Researcher: How does a small helical binder cover a surface where oily side chains lie among acidic and basic ones, without stranding a charge away from water? The target is a biofilm development YmgB/AriR family protein from Enterobacteriaceae, possibly a single domain of it.

Target sequence: MHSDYYNMVFGEKLANILYEANSQFFYERNVIEEAVNALFCEREIINNKNIIKKLMFFLSDVNHTKKDIVQSALNIIIDITSGDI

Starting minibinder, 72 residues: SNREELEELLEELEELAKRLSGKSKREMEEVISQLREVLEESGDRISSKNAKRIVAASIQLETIALRELQNQ

Predicted starting complex, target first:
Amino acid sequence: MHSDYYNMVFGEKLANILYEANSQFFYERNVIEEAVNALFCEREIINNKNIIKKLMFFLSDVNHTKKDIVQSALNIIIDITSGDI
Amino acid sequence: SNREELEELLEELEELAKRLSGKSKREMEEVISQLREVLEESGDRISSKNAKRIVAASIQLETIALRELQNQ
Repeated sequence: MHSDYYNMVFGEKLANILYEANSQFFYERNVIEEAVNALFCEREIINNKNIIKKLMFFLSDVNHTKKDIVQSALNIIIDITSGDI
Repeated sequence: SNREELEELLEELEELAKRLSGKSKREMEEVISQLREVLEESGDRISSKNAKRIVAASIQLETIALRELQNQ
């Protein structure tokens, strides 16, 4: 298996541990992952600035059904970027 | 248990870090350090602050993997 496959599997394992121990922010994490995967597919640089831009695009998309989760996810990335964690 | 699963994950991440180099190694070591702090601070419940740390770590692990793919 590729080392990149192992890293992706470990990220999902950690998300599952989060859900089982405390479901707080599990869905927000999944929305952030959606933004990260979009950046990867578009061949954009994956960094917090671009993740924020992608989440803001999701928030403006009238067809996105999870606006409250997207806003909560955006707040998490802002907290991470500010060093609040 | 979730605690045992996290401890097993940390052991696997430490082995992976030995095979990494440069920025990816430093980022992986940072993830490992953050998760160990969460484990030491948490009993049966995970605080909101530490849950955010887990989200950050989970995303960083996937980011490391995707950046490696972009560089191949």

Modeller: Nothing here has been assayed; every structure and every effect on binding is a model's prediction. The binder has three helices. Helix 3 makes most of the contacts, while helix 1 lies against target F10, L14, I17 and A21, and helix 2 reaches target L14. Each step alters the running best, initially the starting design.

Researcher: What happens with A57L+I59R+Q70W, all in helix 3?

Modeller: It underperforms badly in silico and is dropped. Originally, binder A57 grazes target L14, I59 rests on target R29, I32 and E33, and Q70 meets target F40. The variant has no reliable predicted placement, so its contacts are unknown. Arginine may put a charge in a partly buried spot, but no single substitution can be blamed.

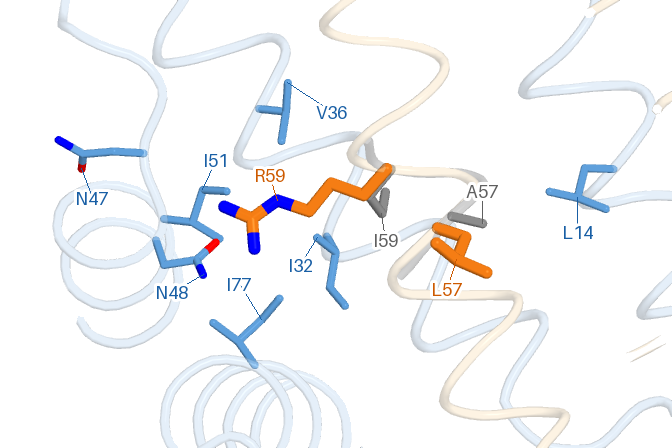
I59R and A57L overlaid on the earlier pose, with old side chains gray, new ones orange and target residues, including L14, I32 and V36, blue. In every panel, a dashed line is a polar contact in that particular model; the text goes by what most predictions agree on, which may be fewer bonds.

Researcher: And E62D, also in helix 3?

Modeller: It outperforms the start in silico and becomes the running best. Both acids form a salt bridge with target R29 and sit near the like-charged target E33, but the shorter aspartate no longer presses against E33. It plausibly keeps the attraction with less repulsion. Binder R67 loses its hydrogen bond to the backbone of target I46.

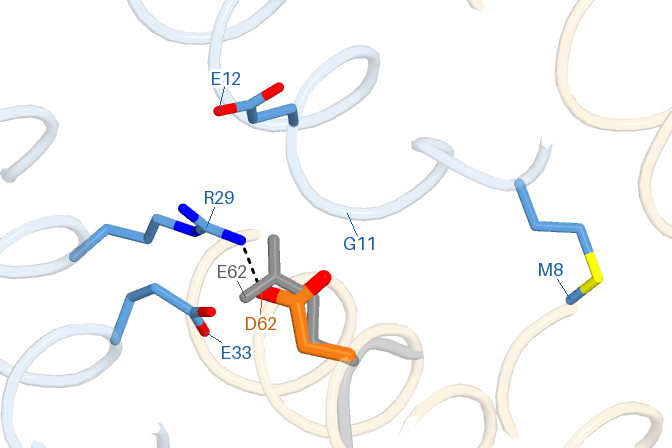
E62D with target R29 and E33.

Researcher: What does L6A do in helix 1?

Modeller: It underperforms by a wide margin. Both side chains only brush the target, yet the binder shifts, and its L9 and E12 leave target F10. The leucine may brace the binder's own helices, positioning the residues that do make contact.

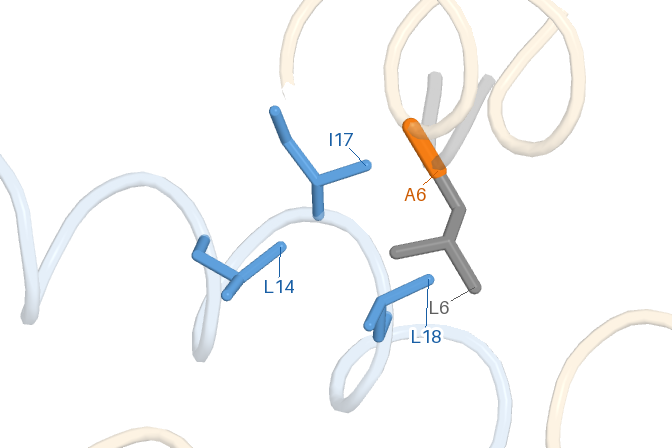
L6A with target L14, I17 and L18.

Researcher: How about N2K+R19I+L66M, across helices 1 and 3?

Modeller: That step heavily underperforms the running best. Binder K2 adds a salt bridge to target E20, position 19 still has no steady contact, and M66 adds target V36 to the leucine's F40 and I46. Binder S58 loses its hydrogen bond to the backbone of target G11, but these contacts do not explain so large a drop.

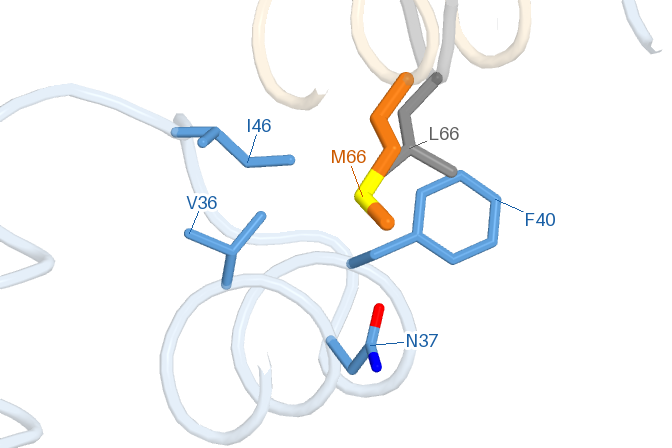
L66M with target V36, F40 and I46.

Researcher: And N2G+L66F+Q70S, in the same helices?

Modeller: In silico, it underperforms severely. Binder G2 trades packing against target E20 and A21 for a backbone hydrogen bond to E20. Binder F66 gains target V36, while S70 scarcely reaches target F40. Binder S58 and I59 also lose contacts. Thinner packing may be the cost, though the substitutions cannot be separated.

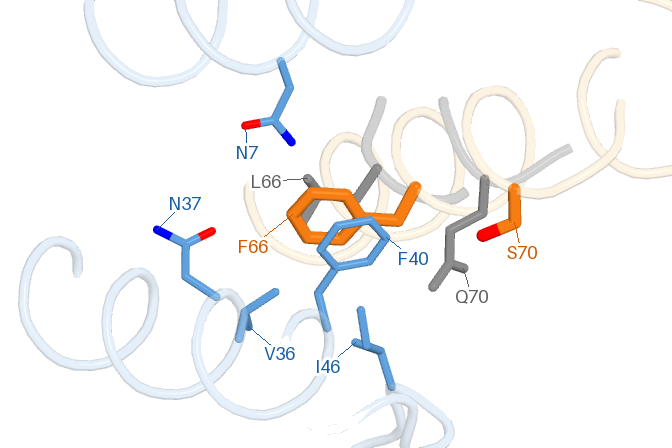
L66F and Q70S with target V36, F40 and I46.

Researcher: What comes of A51M+A56Y+Q70R, along helix 3?

Modeller: It outperforms the running best in silico, and all three carry forward. Where binder A51 touched only target F25, methionine also reaches L18, N22 and Q24. Binder Y56 keeps the alanine's contact with target I80, adds I77 and N48, and hydrogen-bonds to N48. Binder R70 stays on target F40, adds R43, and hydrogen-bonds to the backbones of target F40 and E44. Longer side chains probably fill unused space, but the credit belongs to the set.

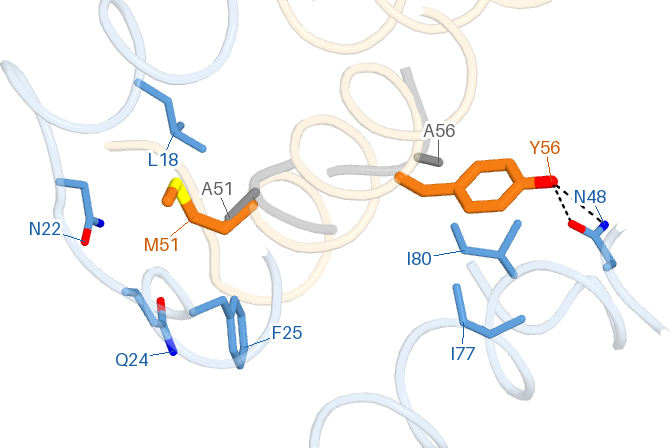
A51M and A56Y with target L18, F25, N48, I77 and I80.

Researcher: What about L16A in helix 1?

Modeller: It ties with the running best and is not adopted. Alanine still touches target F10, suggesting that the leucine's extra bulk adds little.

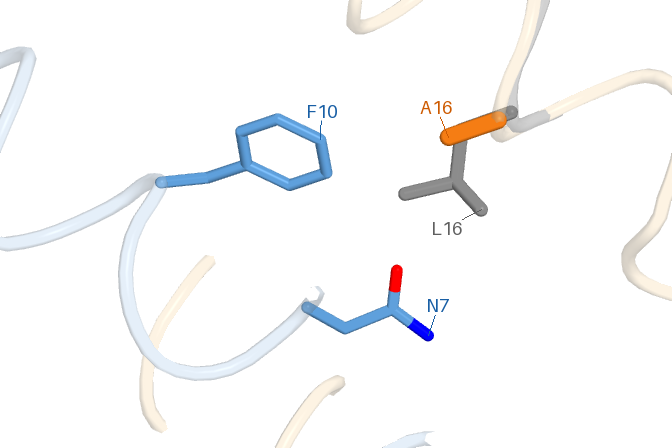
L16A with target N7 and F10.

Researcher: And I54V in helix 3?

Modeller: The prediction is essentially unchanged, so isoleucine stays. Valine is one carbon smaller but similarly branched, and it still lies against target L14 and L18.

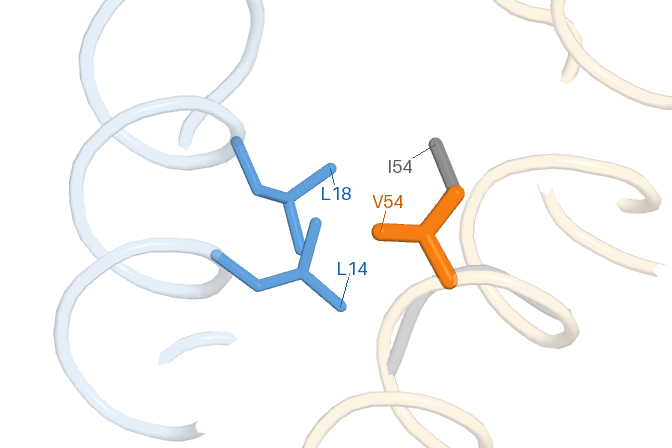
I54V with target L14 and L18.

Researcher: How does E12R+L35I+R70I fare, with one substitution in each helix?

Modeller: It underperforms sharply. Reversing the charge at binder position 12 removes the salt bridge to target K13, and the side chain moves from target F10 to L14. Binder I35 loses the leucine's contact with target L14. Binder I70 still touches target F40, but its side chain cannot hydrogen-bond. The pose shifts, taking binder L9 and L13 off target F10. Any of these losses could contribute.

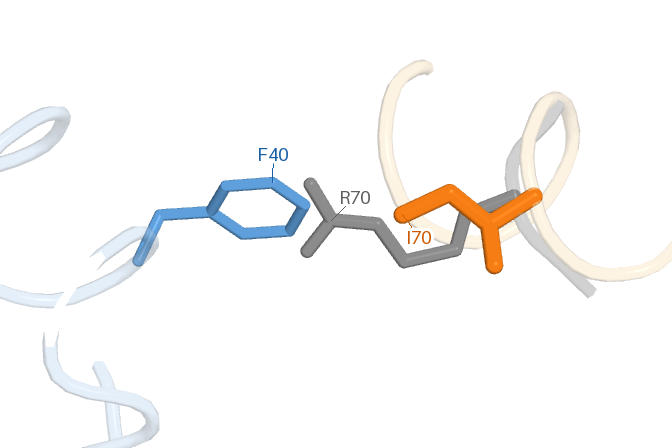
R70I with target F40, the old binder overlaid on the new pose.

Researcher: And E40R+I54V, in helices 2 and 3?

Modeller: It comes out about level, and neither is kept. Binder position 40 has no steady target contact with either charge, which may be why the reversal is tolerated. Binder V54 again retains target L14 and L18.

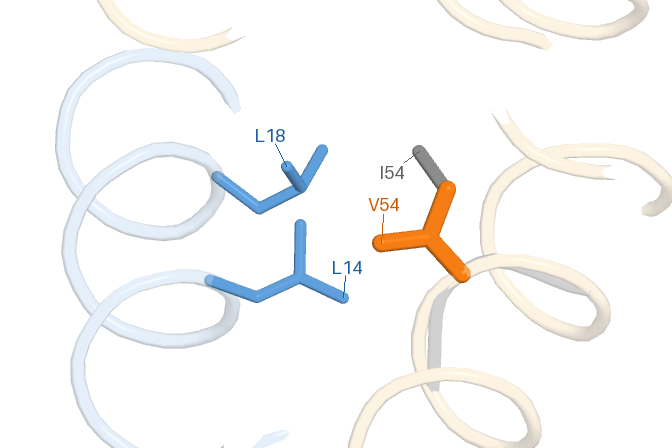
I54V beside target L14 and L18.

Researcher: What does N2F+L16A do in helix 1?

Modeller: The pair outperforms in silico and joins the running best. Binder N2 touched target A21, whereas phenylalanine covers both I17 and A21, a nonpolar patch suited to its ring. Binder A16 remains on target F10. Since L16A alone was neutral, N2F is the likelier cause. The gain comes despite lost hydrogen bonds from binder S48 and R70 to target Q24 and E44, respectively.

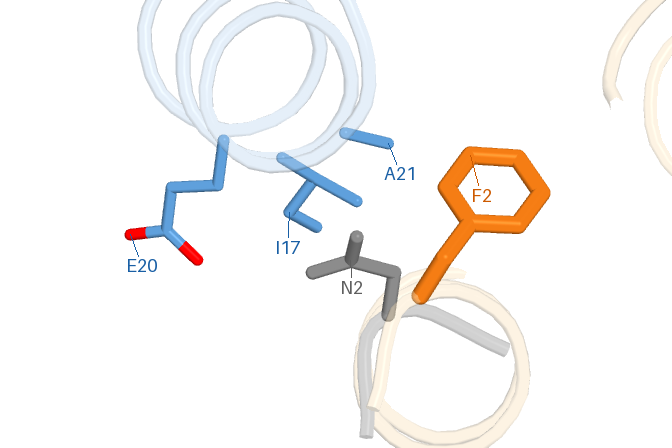
N2F with target I17, E20 and A21.

Researcher: How about A65I in helix 3?

Modeller: It underperforms the running best. Either residue rests on target M8, so the added bulk finds no new partner. Hydrogen bonds return elsewhere, and the contacts leave the decline unexplained.

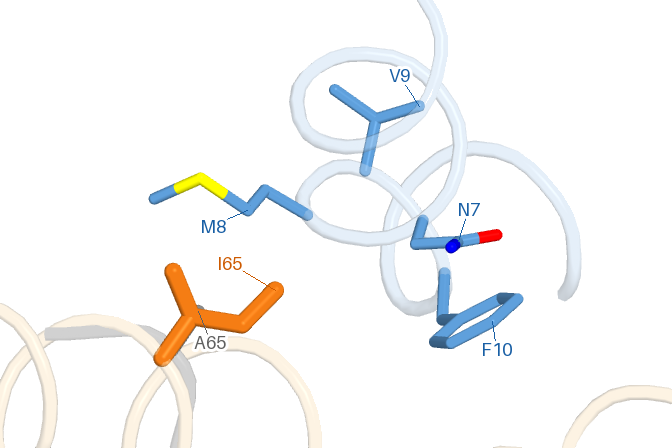
A65I with target N7, M8 and F10.

Researcher: And I54V on the present running best?

Modeller: This time it underperforms. Valine still meets target L14 and L18, while binder S48 regains its hydrogen bond and binder R70 stops packing against target R43. That offers no clear cause, but it suggests that a neutral substitution need not stay neutral once other positions change.

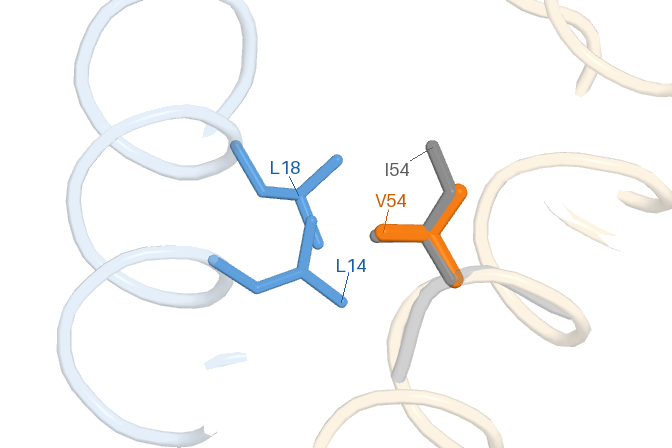
I54V near target L14 and L18.

Researcher: What happens with L35K in helix 2?

Modeller: It underperforms greatly in silico. Leucine sits against target L14, whereas lysine only skims target L18. The binder shifts, its F2 and E5 leaving target I17 and its L9 leaving target F10. A charged group probably fits poorly in this oily junction.

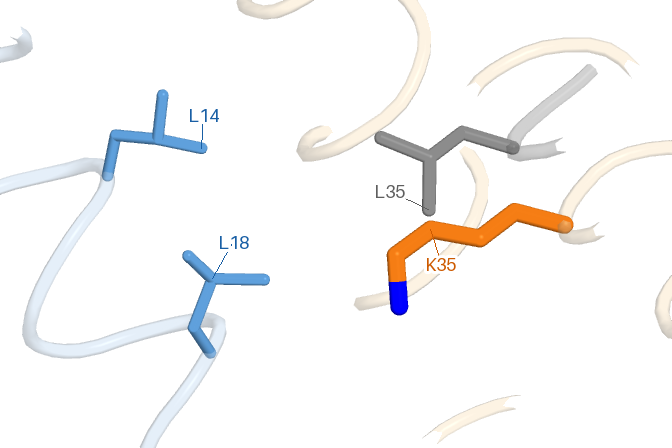
L35K with target L14 and L18.

Researcher: And V55K+A57I in helix 3?

Modeller: That step underperforms drastically. Binder V55 had rested on target R29, and A57 had grazed target L14; the variant cannot be placed with confidence. Lysine might repel the arginine, or isoleucine might crowd the interface.

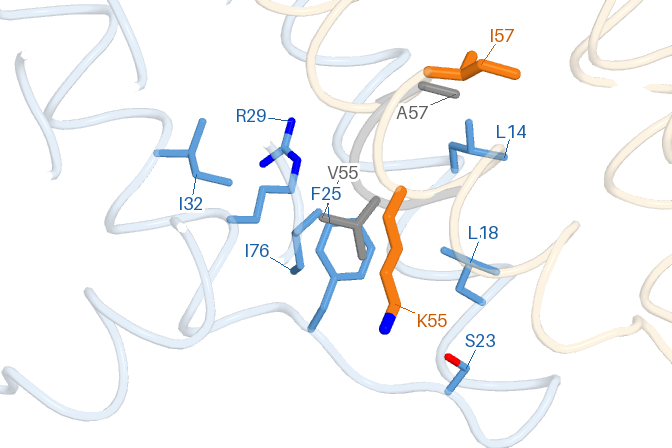
V55K and A57I overlaid on the earlier pose, with target L14, F25 and R29.

Researcher: What about S58Y+T63I+L66N, in the same helix?

Modeller: By a large margin, it underperforms. Binder Y58 swaps the serine's hydrogen bond to target R29 for one to E33 and also reaches target I32. Binder I63 extends from target I46 to N47 and I51, while N66 leaves target F40 for I46. The pose shifts, and binder F2 loses target I17 and A21. Added bulk may lever helix 1 out of place, outweighing the new contacts.

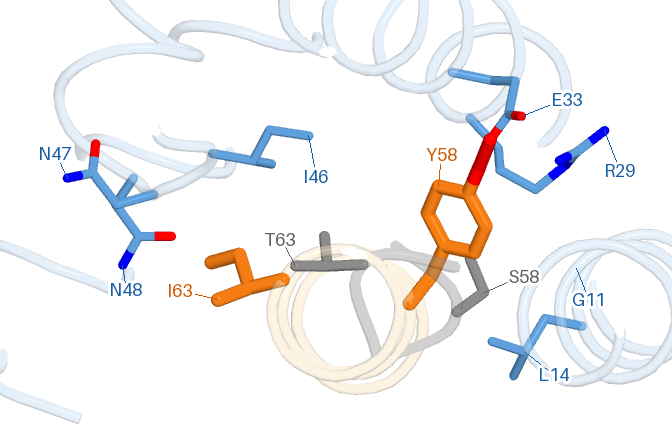
S58Y and T63I with target R29, E33, I46 and N47.

Researcher: Which design is best overall?

Modeller: The one carrying N2F+L16A+A51M+A56Y+E62D+Q70R. It far outperforms the start in silico, and its interface is predicted with confidence.

Final sequence: SFREELEELLEELEEAAKRLSGKSKREMEEVISQLREVLEESGDRISSKNMKRIVYASIQLDTIALRELRNQ

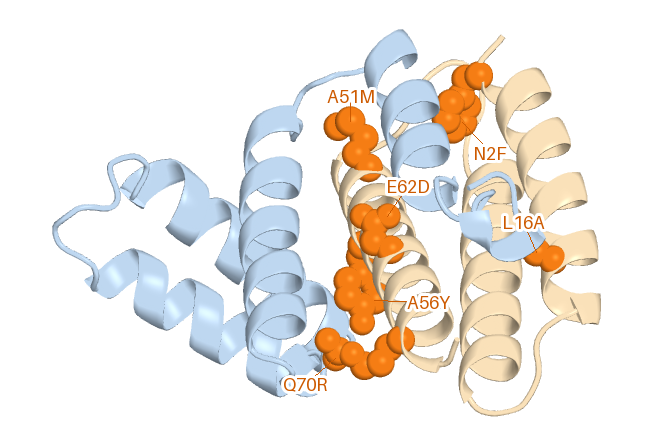
The final complex, with the target pale blue, the binder pale orange and side chains that differ from the start as orange spheres.

Researcher: So what does this target want from a binder?

Modeller: The predictions favor nonpolar cover over target F10, L14, I17, L18 and A21, supplied by binder F2, L9, L13, L35, I54 and L61. Binder L6 appears to support that arrangement, while alanine suffices at position 16.

Along helix 3, they favor three large residues, judged only as a set: methionine at 51 against target L18 and F25, tyrosine at 56 among target N48, I77 and I80, and arginine at 70 reaching the backbone of target F40. A short acid at 62 suits target R29, and binder E12 and K52 pair with target K13 and D79, respectively.

They disfavor lysine at binder position 35, alanine at 6, isoleucine at 65 and, in the final background, valine at 54. More tentatively, because the evidence comes from combined substitutions, they favor keeping binder positions 57 and 58 small, leucine at 66, and positive charges away from 12, 55 and 59.